# Fitting a nanobody to the helix face of an AbiEii/AbiGii toxin

An isoleucine juts from a helix of the target, flanked along that helix by small nonpolar residues and arginines. The target is a nucleotidyl transferase of the AbiEii/AbiGii toxin family from Sphingomonadales, possibly just one domain of it. Every structure and binding effect described here is computed, and none is measured.

Target: MIAMAFLDTYRQQVALLIRVLPFVAEERVFALKGGTAINLFVRDLPRLSVDIDLTYLPVEDRAASLAAIDAAMLRIAKRIEKGIRGARVHASRSAGENIVTKLIVRADEVQIKIEV

Starting nanobody: EVQLVESGGGLVQPGGSLRLSCAASGYISSTDIMGWYRQAPGKGREFVAAILDEDFTLYADSVKGRFTISRDNSKNTVYLQMNSLRAEDTAVYYCAAIRIGGSLLIYWGQGTQVTVSS

Structure prediction before any mutation:
């Protein structure tokens, strides 16, 4: 029973990831940074972290980079909510710079994170 | 490195059928997710279909019942059978390979044009 619930949750997270990817890919200022997939089957405590980690590519001064990151993340959030029925996006801002550095995308009782 | 090459696009009448193929070069694991996305003029790229195996297929609502994704691991190839085509299916169709284990990696093909016109 627990293994079946984990598999359903994992499949739902992967499905959400697959639907979100094109909206992230439209922002050419980002590249995918290597994510960590934890092999939970070995530990018998099934949890898979499905996160999209981004790296900002342009080499610019700090203020320009932060403004571009903020704008790109907000565009991604809007595209996800418009393009995926039932999806909701929470944008988290950095405390010091007050720019969007994390999106939490929720749909169908699962979530994924997009972070810079 | 993985390279993806789409084929099978073309011009077709409404109600017609078309089969897209995507051949992968380089290493593709049986645990990689293969998929199709499309982009119509003036619009963003949207999800169409994805497959991991026979028990894990996913379709956009707009194509369910009309499109079928399948995969032949022995040929490193994924297929999209498109039936009952409509004008709104007109787009460039992109193949994608999505690797989740370890690092998240996405490989894109260069796309193949599908035009549905009377």

Numbering is sequential along each chain, with no antibody scheme. The isoleucine is target Ile18. At the start, the binder's CDR2 loop lies along target Arg11 to Arg19, framework residues cover Ile18 to Pro22, and CDR3 reaches from the helix to the strand residues Leu32 and Ile52. Each candidate carries edits to the binder and is compared with the parent, the best design so far.

## The loops around the helix

True or false: L58I+S103G boosts predicted affinity? Prediction: false; it stays about level. In CDR2, isoleucine packs against target Ala15 just as leucine does. In CDR3, glycine gives up serine's packing on target Gly34 and only grazes that loop, at no apparent net cost.

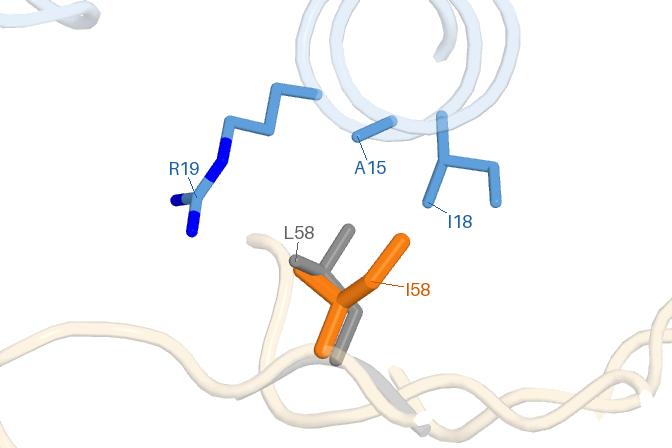
L58I beside target Ala15, Ile18 and Arg19, with the old side chain gray, the new one orange and target residues blue. Here and below, any dashes link polar atoms that lie close in one sampled model; a bond that most other predictions lack is treated as absent in the text.

Would you expect I100Q+S103H to make a better or a worse binder? Prediction: a worse one. Binder Ile100 covers target Val14 and Leu17, whereas glutamine turns to Ile38, and histidine at 103 trades target Gly34 for Lys33. Binder Ile33 and Leu104 also lose contact with target Ile18 and Ile52, respectively. Reduced nonpolar coverage may contribute.

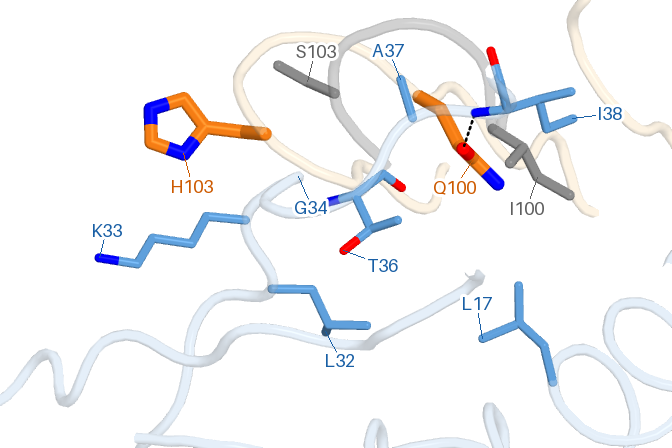
I100Q+S103H with target Leu17, Lys33, Gly34 and Ile38.

Which better describes I33F+D55I in the model: stronger than the parent, or weaker? Prediction: weaker. The CDR1 phenylalanine touches target Val14 as well as Ile18, while position 55 loses its faint contact with target Arg11. The pose shifts, bringing some new contacts but taking binder Ala50 off target Ile18 and binder Ile100 off Leu17. The ring may be too bulky to preserve the fit.

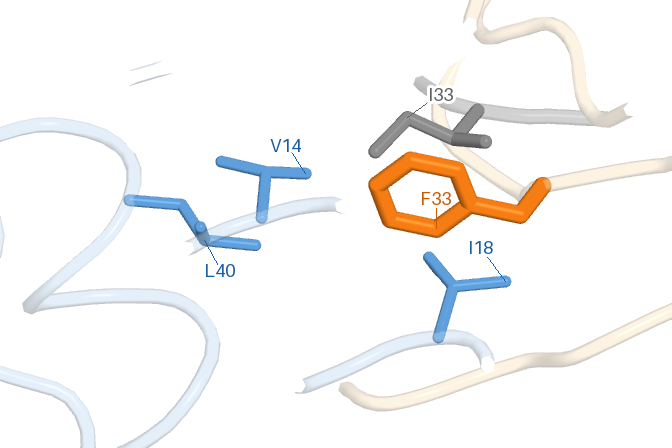
I33F with target Val14, Ile18 and Leu40.

How does I100T+G102N rate: better, worse or equivalent? Prediction: equivalent. Threonine exchanges packing on target Val14 and Leu17 for a hydrogen bond to Tyr10, and asparagine, like the glycine before it, only brushes the target. Binder Ile33 and Leu104 lose the same contacts as with I100Q+S103H, so those losses alone cannot explain that result. The hydrogen bond may compensate here.

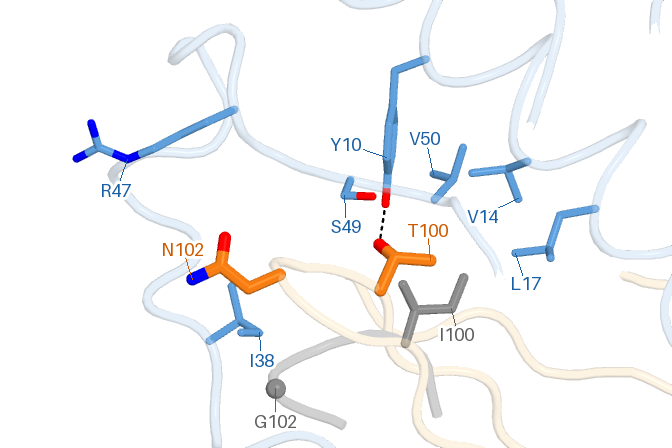
I100T+G102N with target Tyr10, Val14, Leu17 and Ile38.

## CDR2 and its neighbours

Suppose A50R+F56A+L58I is present: is the modelled binder poorer? Prediction: yes, far poorer. No reliable pose emerges, so the new contacts are unknown. In the parent, binder Ala50 sits against target Ile18, Phe56 covers Arg11 and Val14, and Leu58 meets Ala15. A long, charged arginine may not fit at 50, and removing the ring at 56 could compound the problem.

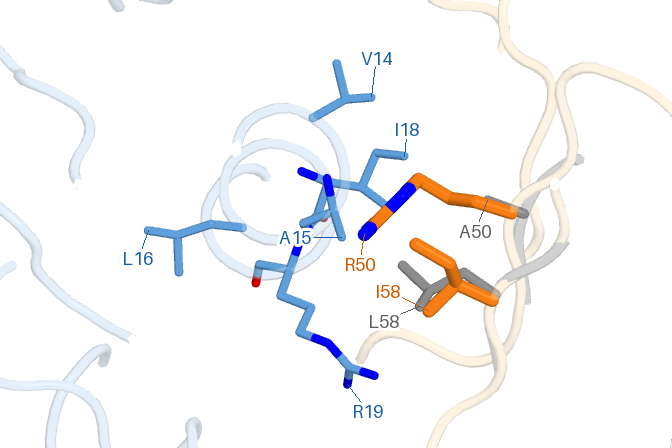
A50R and L58I, laid onto the parent's pose, with target Ala15, Ile18 and Arg19.

After I33P+L58I+L105R, does predicted binding go down? Prediction: no, it goes up, and this candidate becomes the parent. Proline keeps the contact with target Ile18, and isoleucine at 58 now reaches Ile18 as well as Ala15. Position 105 has no steady contact before or after. Binder Leu52 gains target Arg11 and Val14, while binder Phe56 leaves Val14 and Ser103 loosens from Gly34. Closer packing on the helix, perhaps with a stiffer CDR1, is plausible, but no single edit can claim the gain.

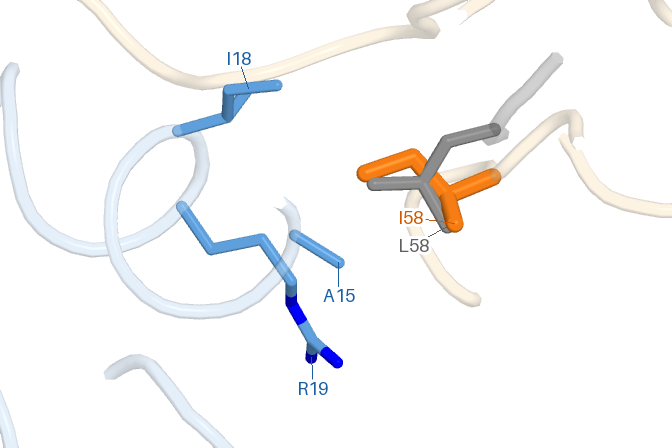
L58I with target Ala15, Ile18 and Arg19.

True or false: I58M+I98F raises predicted affinity? Prediction: false; it holds steady. Methionine adds target Arg19 to Ala15 and Ile18, and the CDR3 phenylalanine extends from target Ile18 to Leu17 and Leu21. Binder Pro33 meanwhile loses Ile18. The larger nonpolar side chains seem to redistribute packing without improving it.

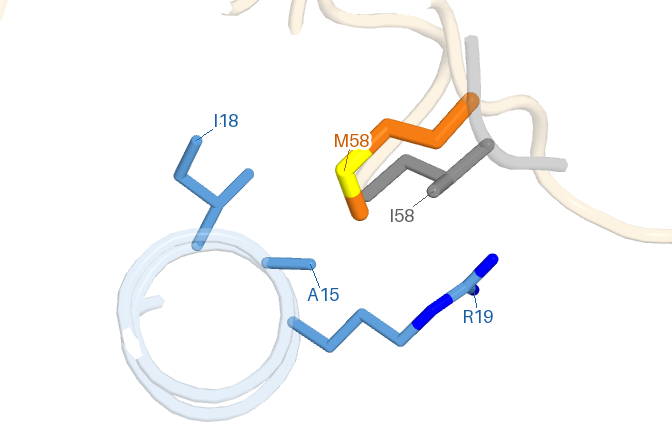
I58M with target Ala15, Ile18 and Arg19.

## CDR3 between helix, loop and strands

Is P33L+G102Y+I106Y likely to give a better or a worse binder? Prediction: a worse one. Tyr102 keeps the backbone hydrogen bond to target Gly35, adds one to Thr36 and packs on Phe41. Tyr106 adds target Ala25 to Leu21 and Leu32. However, Leu33 moves from target Ile18 to Val14, binder Ala50 loses Ile18, and binder Leu52 loses Arg11 and Val14. Gains at the edge apparently fail to repay losses at the centre.

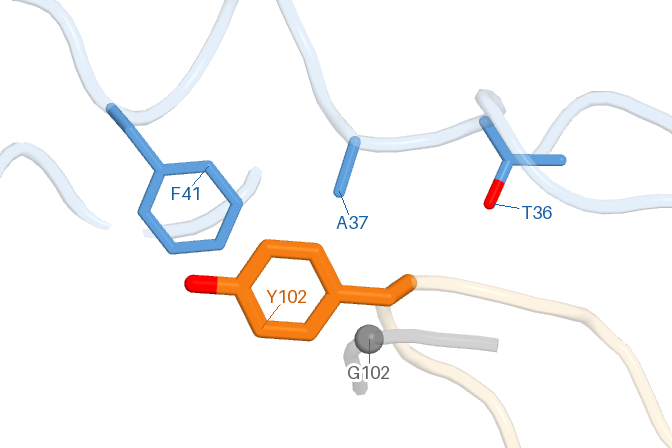
G102Y with target Thr36, Ala37 and Phe41.

Is I100L+G101L modelled as stronger or weaker than the parent? Prediction: neither; it binds equivalently. Leucine at 100 keeps target Val14 and swaps Ala37 for Thr36. Glycine at 101 only skims target Ala37, and leucine there finds no steady partner, so its extra surface probably goes unused.

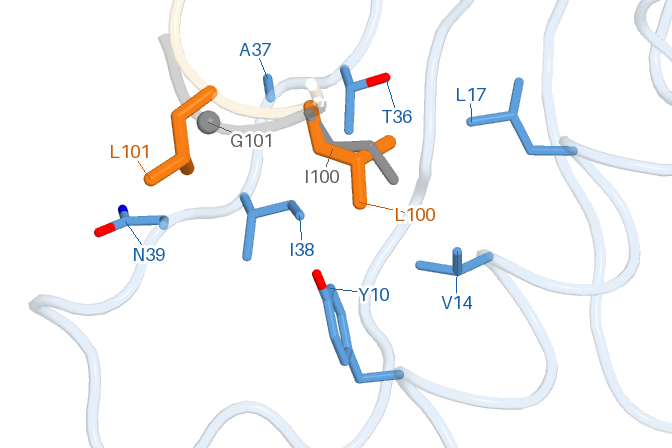
I100L+G101L with target Val14, Thr36 and Ala37.

Where does P33D+G101S+G102M land: better, worse or equivalent? Prediction: worse. Aspartate hardly touches target Ile18, where proline packs, and methionine loses the backbone hydrogen bond to target Gly35. Position 101 stays marginal. Binder Asp55 gains a salt bridge to target Arg11, but this seems insufficient to offset the lost bond and a charge placed beside a nonpolar patch.

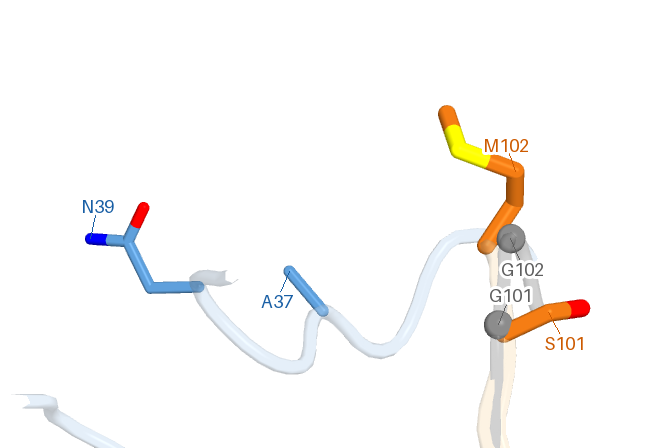
G101S+G102M with target Ala37 and Asn39.

With I98L+I100L in place, would you expect a poorer binder? Prediction: no, one about as good. Leu98 shifts from target Ile18 to Leu17 and Leu21. Leu100 keeps target Val14 but drops Ala37, and binder Leu104 slips off target Leu32. These swaps preserve size and nonpolar character, which probably explains the tolerance.

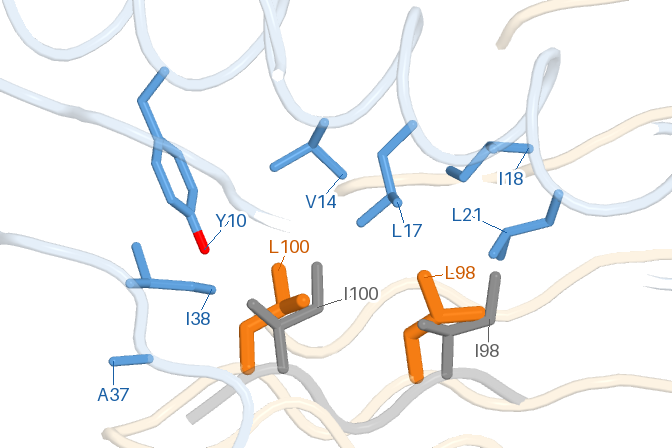
I98L+I100L with target Val14, Leu17, Ile18 and Leu21.

Does predicted binding fall after F56I+I100N+L104V? Prediction: yes, steeply. Ile56 only grazes target Arg11, where phenylalanine covers Arg11 and Ala15, and Asn100 abandons target Val14 and Ala37. Val104 keeps target Leu32 and adds a backbone hydrogen bond to it. The pose shifts, breaking binder Asp53's salt bridge to target Arg11 and Pro33's contact with Ile18. Weakening both CDR2 and CDR3 packing may unseat the binder.

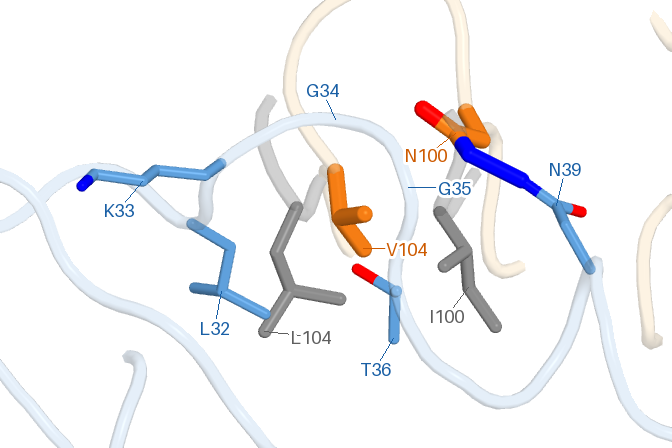
L104V and I100N, with the parent laid onto the new pose, beside target Leu32, Gly34 and Thr36.

True or false: F56I+I58E+L104Q improves predicted affinity? Prediction: false; it drops sharply. Ile56 keeps target Arg11 but loses Ala15. Glu58 gives up target Ile18 for a salt bridge to Arg19, and Gln104 exchanges packing on target Leu32 for a hydrogen bond to the backbone of Asp51. Binder Asp53 again loses its salt bridge. The new polar contacts appear to be poor substitutes, although F56I, shared with the previous candidate, may also be responsible.

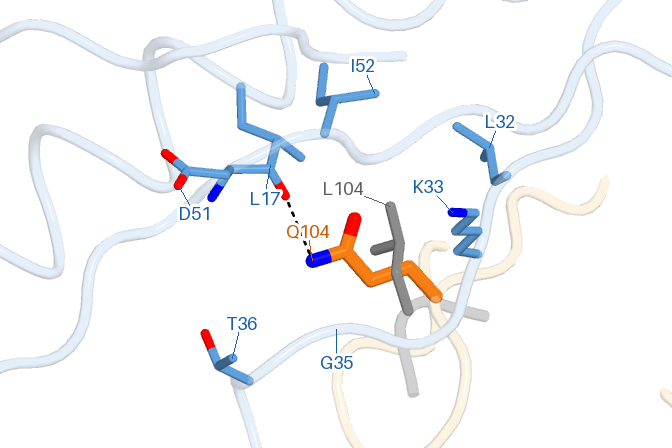
L104Q with target Leu17, Leu32, Asp51 and Ile52.

## Along the helix from Arg11 to Leu21

Does the model make A50W+D53E a better or a worse binder? Prediction: a much worse one, with no trustworthy pose. In the parent, binder Ala50 meets target Ile18 and Asp53 pairs with target Arg11. Glutamate retains the charge, whereas tryptophan is vastly larger than alanine. Together with the A50R candidate, this suggests little room at 50, though neither edit is tested alone.

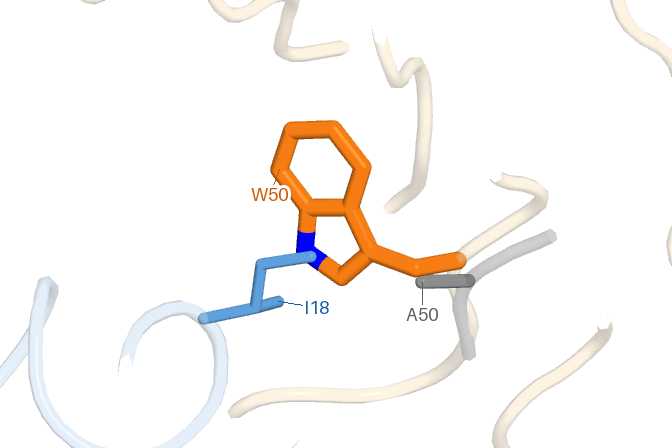
A50W with target Ile18.

Which fits L52I+S103G in the model: stronger than the parent, or weaker? Prediction: stronger, and it becomes the parent. Binder position 52 keeps target Val14 and Ile18 while trading Arg11 for Ala15. Isoleucine branches closer to the backbone than leucine, which may suit this small-residue patch. Position 103 barely reaches the target either way. That points toward L52I, but glycine could also help CDR3 settle.

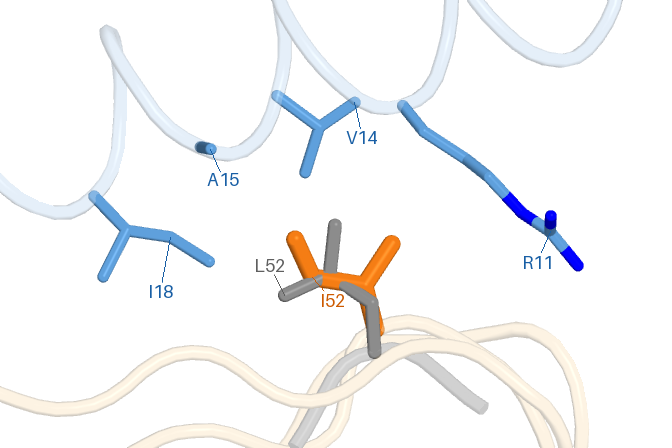
L52I with target Arg11, Val14, Ala15 and Ile18.

What is your verdict on I52E+F56W: better, worse or equivalent? Prediction: worse. Glutamate forms a salt bridge to target Arg11 but surrenders packing on Val14, Ala15 and Ile18. Tryptophan spreads from target Arg11 onto Val14 and Ala15, yet does not reach Ile18. A charge pair at the rim probably cannot replace the central nonpolar fit.

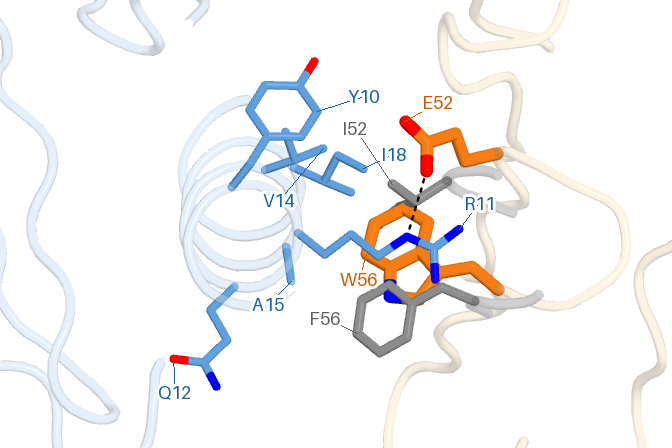
I52E+F56W with target Arg11, Val14, Ala15 and Ile18.

Suppose the binder carries F56E+I98V+G101Y: is it predicted to be poorer? Prediction: yes, poorer. Despite its complementary charge, Glu56 scarcely meets target Arg11, against which phenylalanine packs. The shorter Val98 keeps target Ile18 but loses Leu21. Tyr101 gains a contact with target Ile38, apparently too little to balance the thinner coverage of the helix.

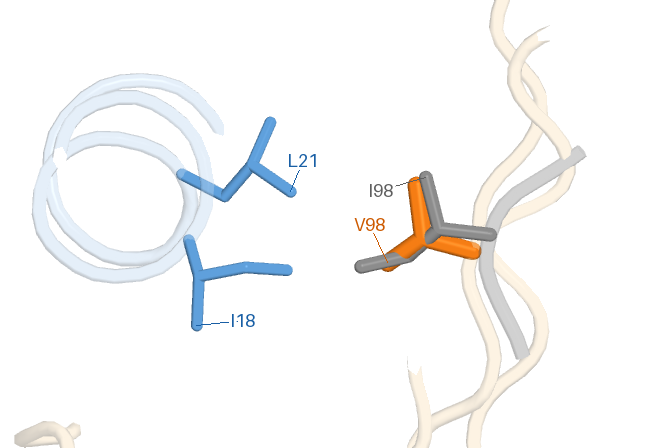
I98V with target Ile18 and Leu21.

After P33M+I52M+I98V, does modelled binding decline? Prediction: yes, it declines. Met33 adds target Val14 to Ile18, and Val98 keeps both Ile18 and Leu21 this time. Met52, however, loses all steady contact. Binder Ala50 and Ile58 leave target Ile18, and binder Asp53's salt bridge breaks, although Asp55 and Phe56 gain contacts. Being nonpolar seems insufficient at 52, where shape probably matters too.

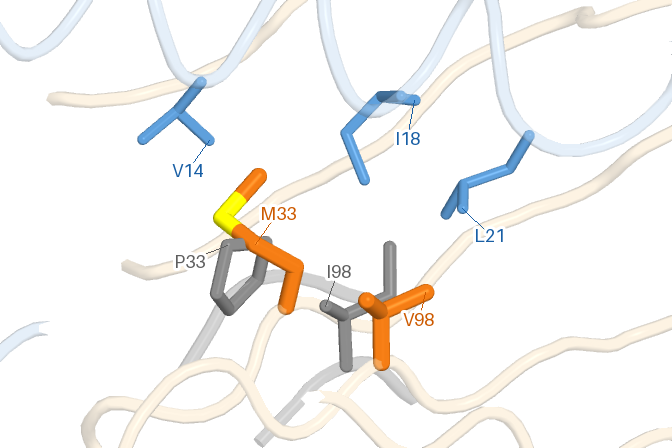
I98V and P33M with target Val14, Ile18 and Leu21.

True or false: S29F+I100L+I106V strengthens predicted binding? Prediction: false; it stays about the same. CDR1 position 29 makes no steady contact as either residue. Leu100 still covers target Val14, and Val106 still meets target Leu21 and Leu32, consistent with the unchanged outcome.

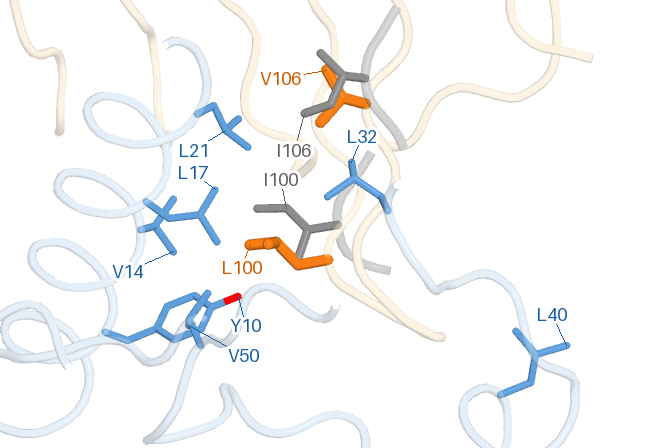
I100L+I106V with target Val14, Leu21 and Leu32.

## What the target wants

The best design is the L52I+S103G candidate, which carries I33P+L52I+L58I+S103G+L105R relative to the start. It is predicted to bind far better than the starting nanobody, with moderate confidence in its modelled interface.

Final nanobody: EVQLVESGGGLVQPGGSLRLSCAASGYISSTDPMGWYRQAPGKGREFVAAIIDEDFTIYADSVKGRFTISRDNSKNTVYLQMNSLRAEDTAVYYCAAIRIGGGLRIYWGQGTQVTVSS

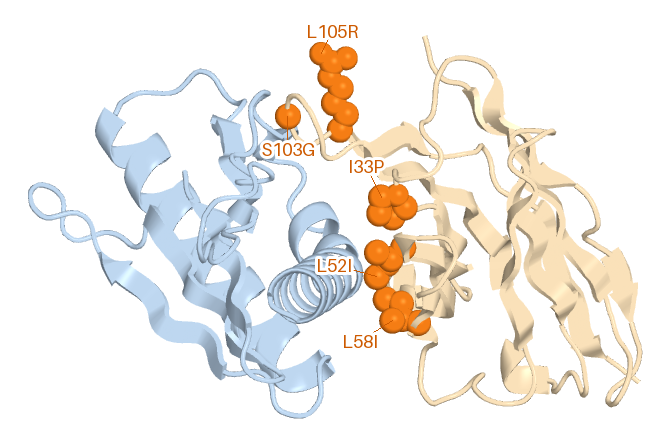
The final complex, with the target pale blue, the binder pale orange and side chains that differ from the start as orange spheres.

The predictions favor a close nonpolar fit around target Ile18, supplied by binder Pro33, Phe47, Ala50, Ile52, Ile58 and Ile98. They favor compact side chains at 33 and 50 and isoleucine at 52, while 58 tolerates methionine and 98 tolerates leucine or phenylalanine. Binder Tyr37 hydrogen-bonds to the backbone of target Ile18, and the backbone of binder Tyr59 bonds to target Arg19; neither is varied here.

At target Arg11, the favored arrangement is a salt bridge from binder Asp53 beside the ring of Phe56. In CDR3, it is leucine at 104 against target Leu17, Leu32 and Ile52, with isoleucine or valine at 106 over Leu21 and Leu32. Position 100 accepts isoleucine or leucine against target Val14, or threonine bonding to Tyr10.

Because the edits come in groups, these preferences remain inferences. The predictions argue against bulk at 50, large or charged residues at 33, replacing Phe56 or Leu104, and giving up packing on the helix for a new salt bridge or a contact at the edge.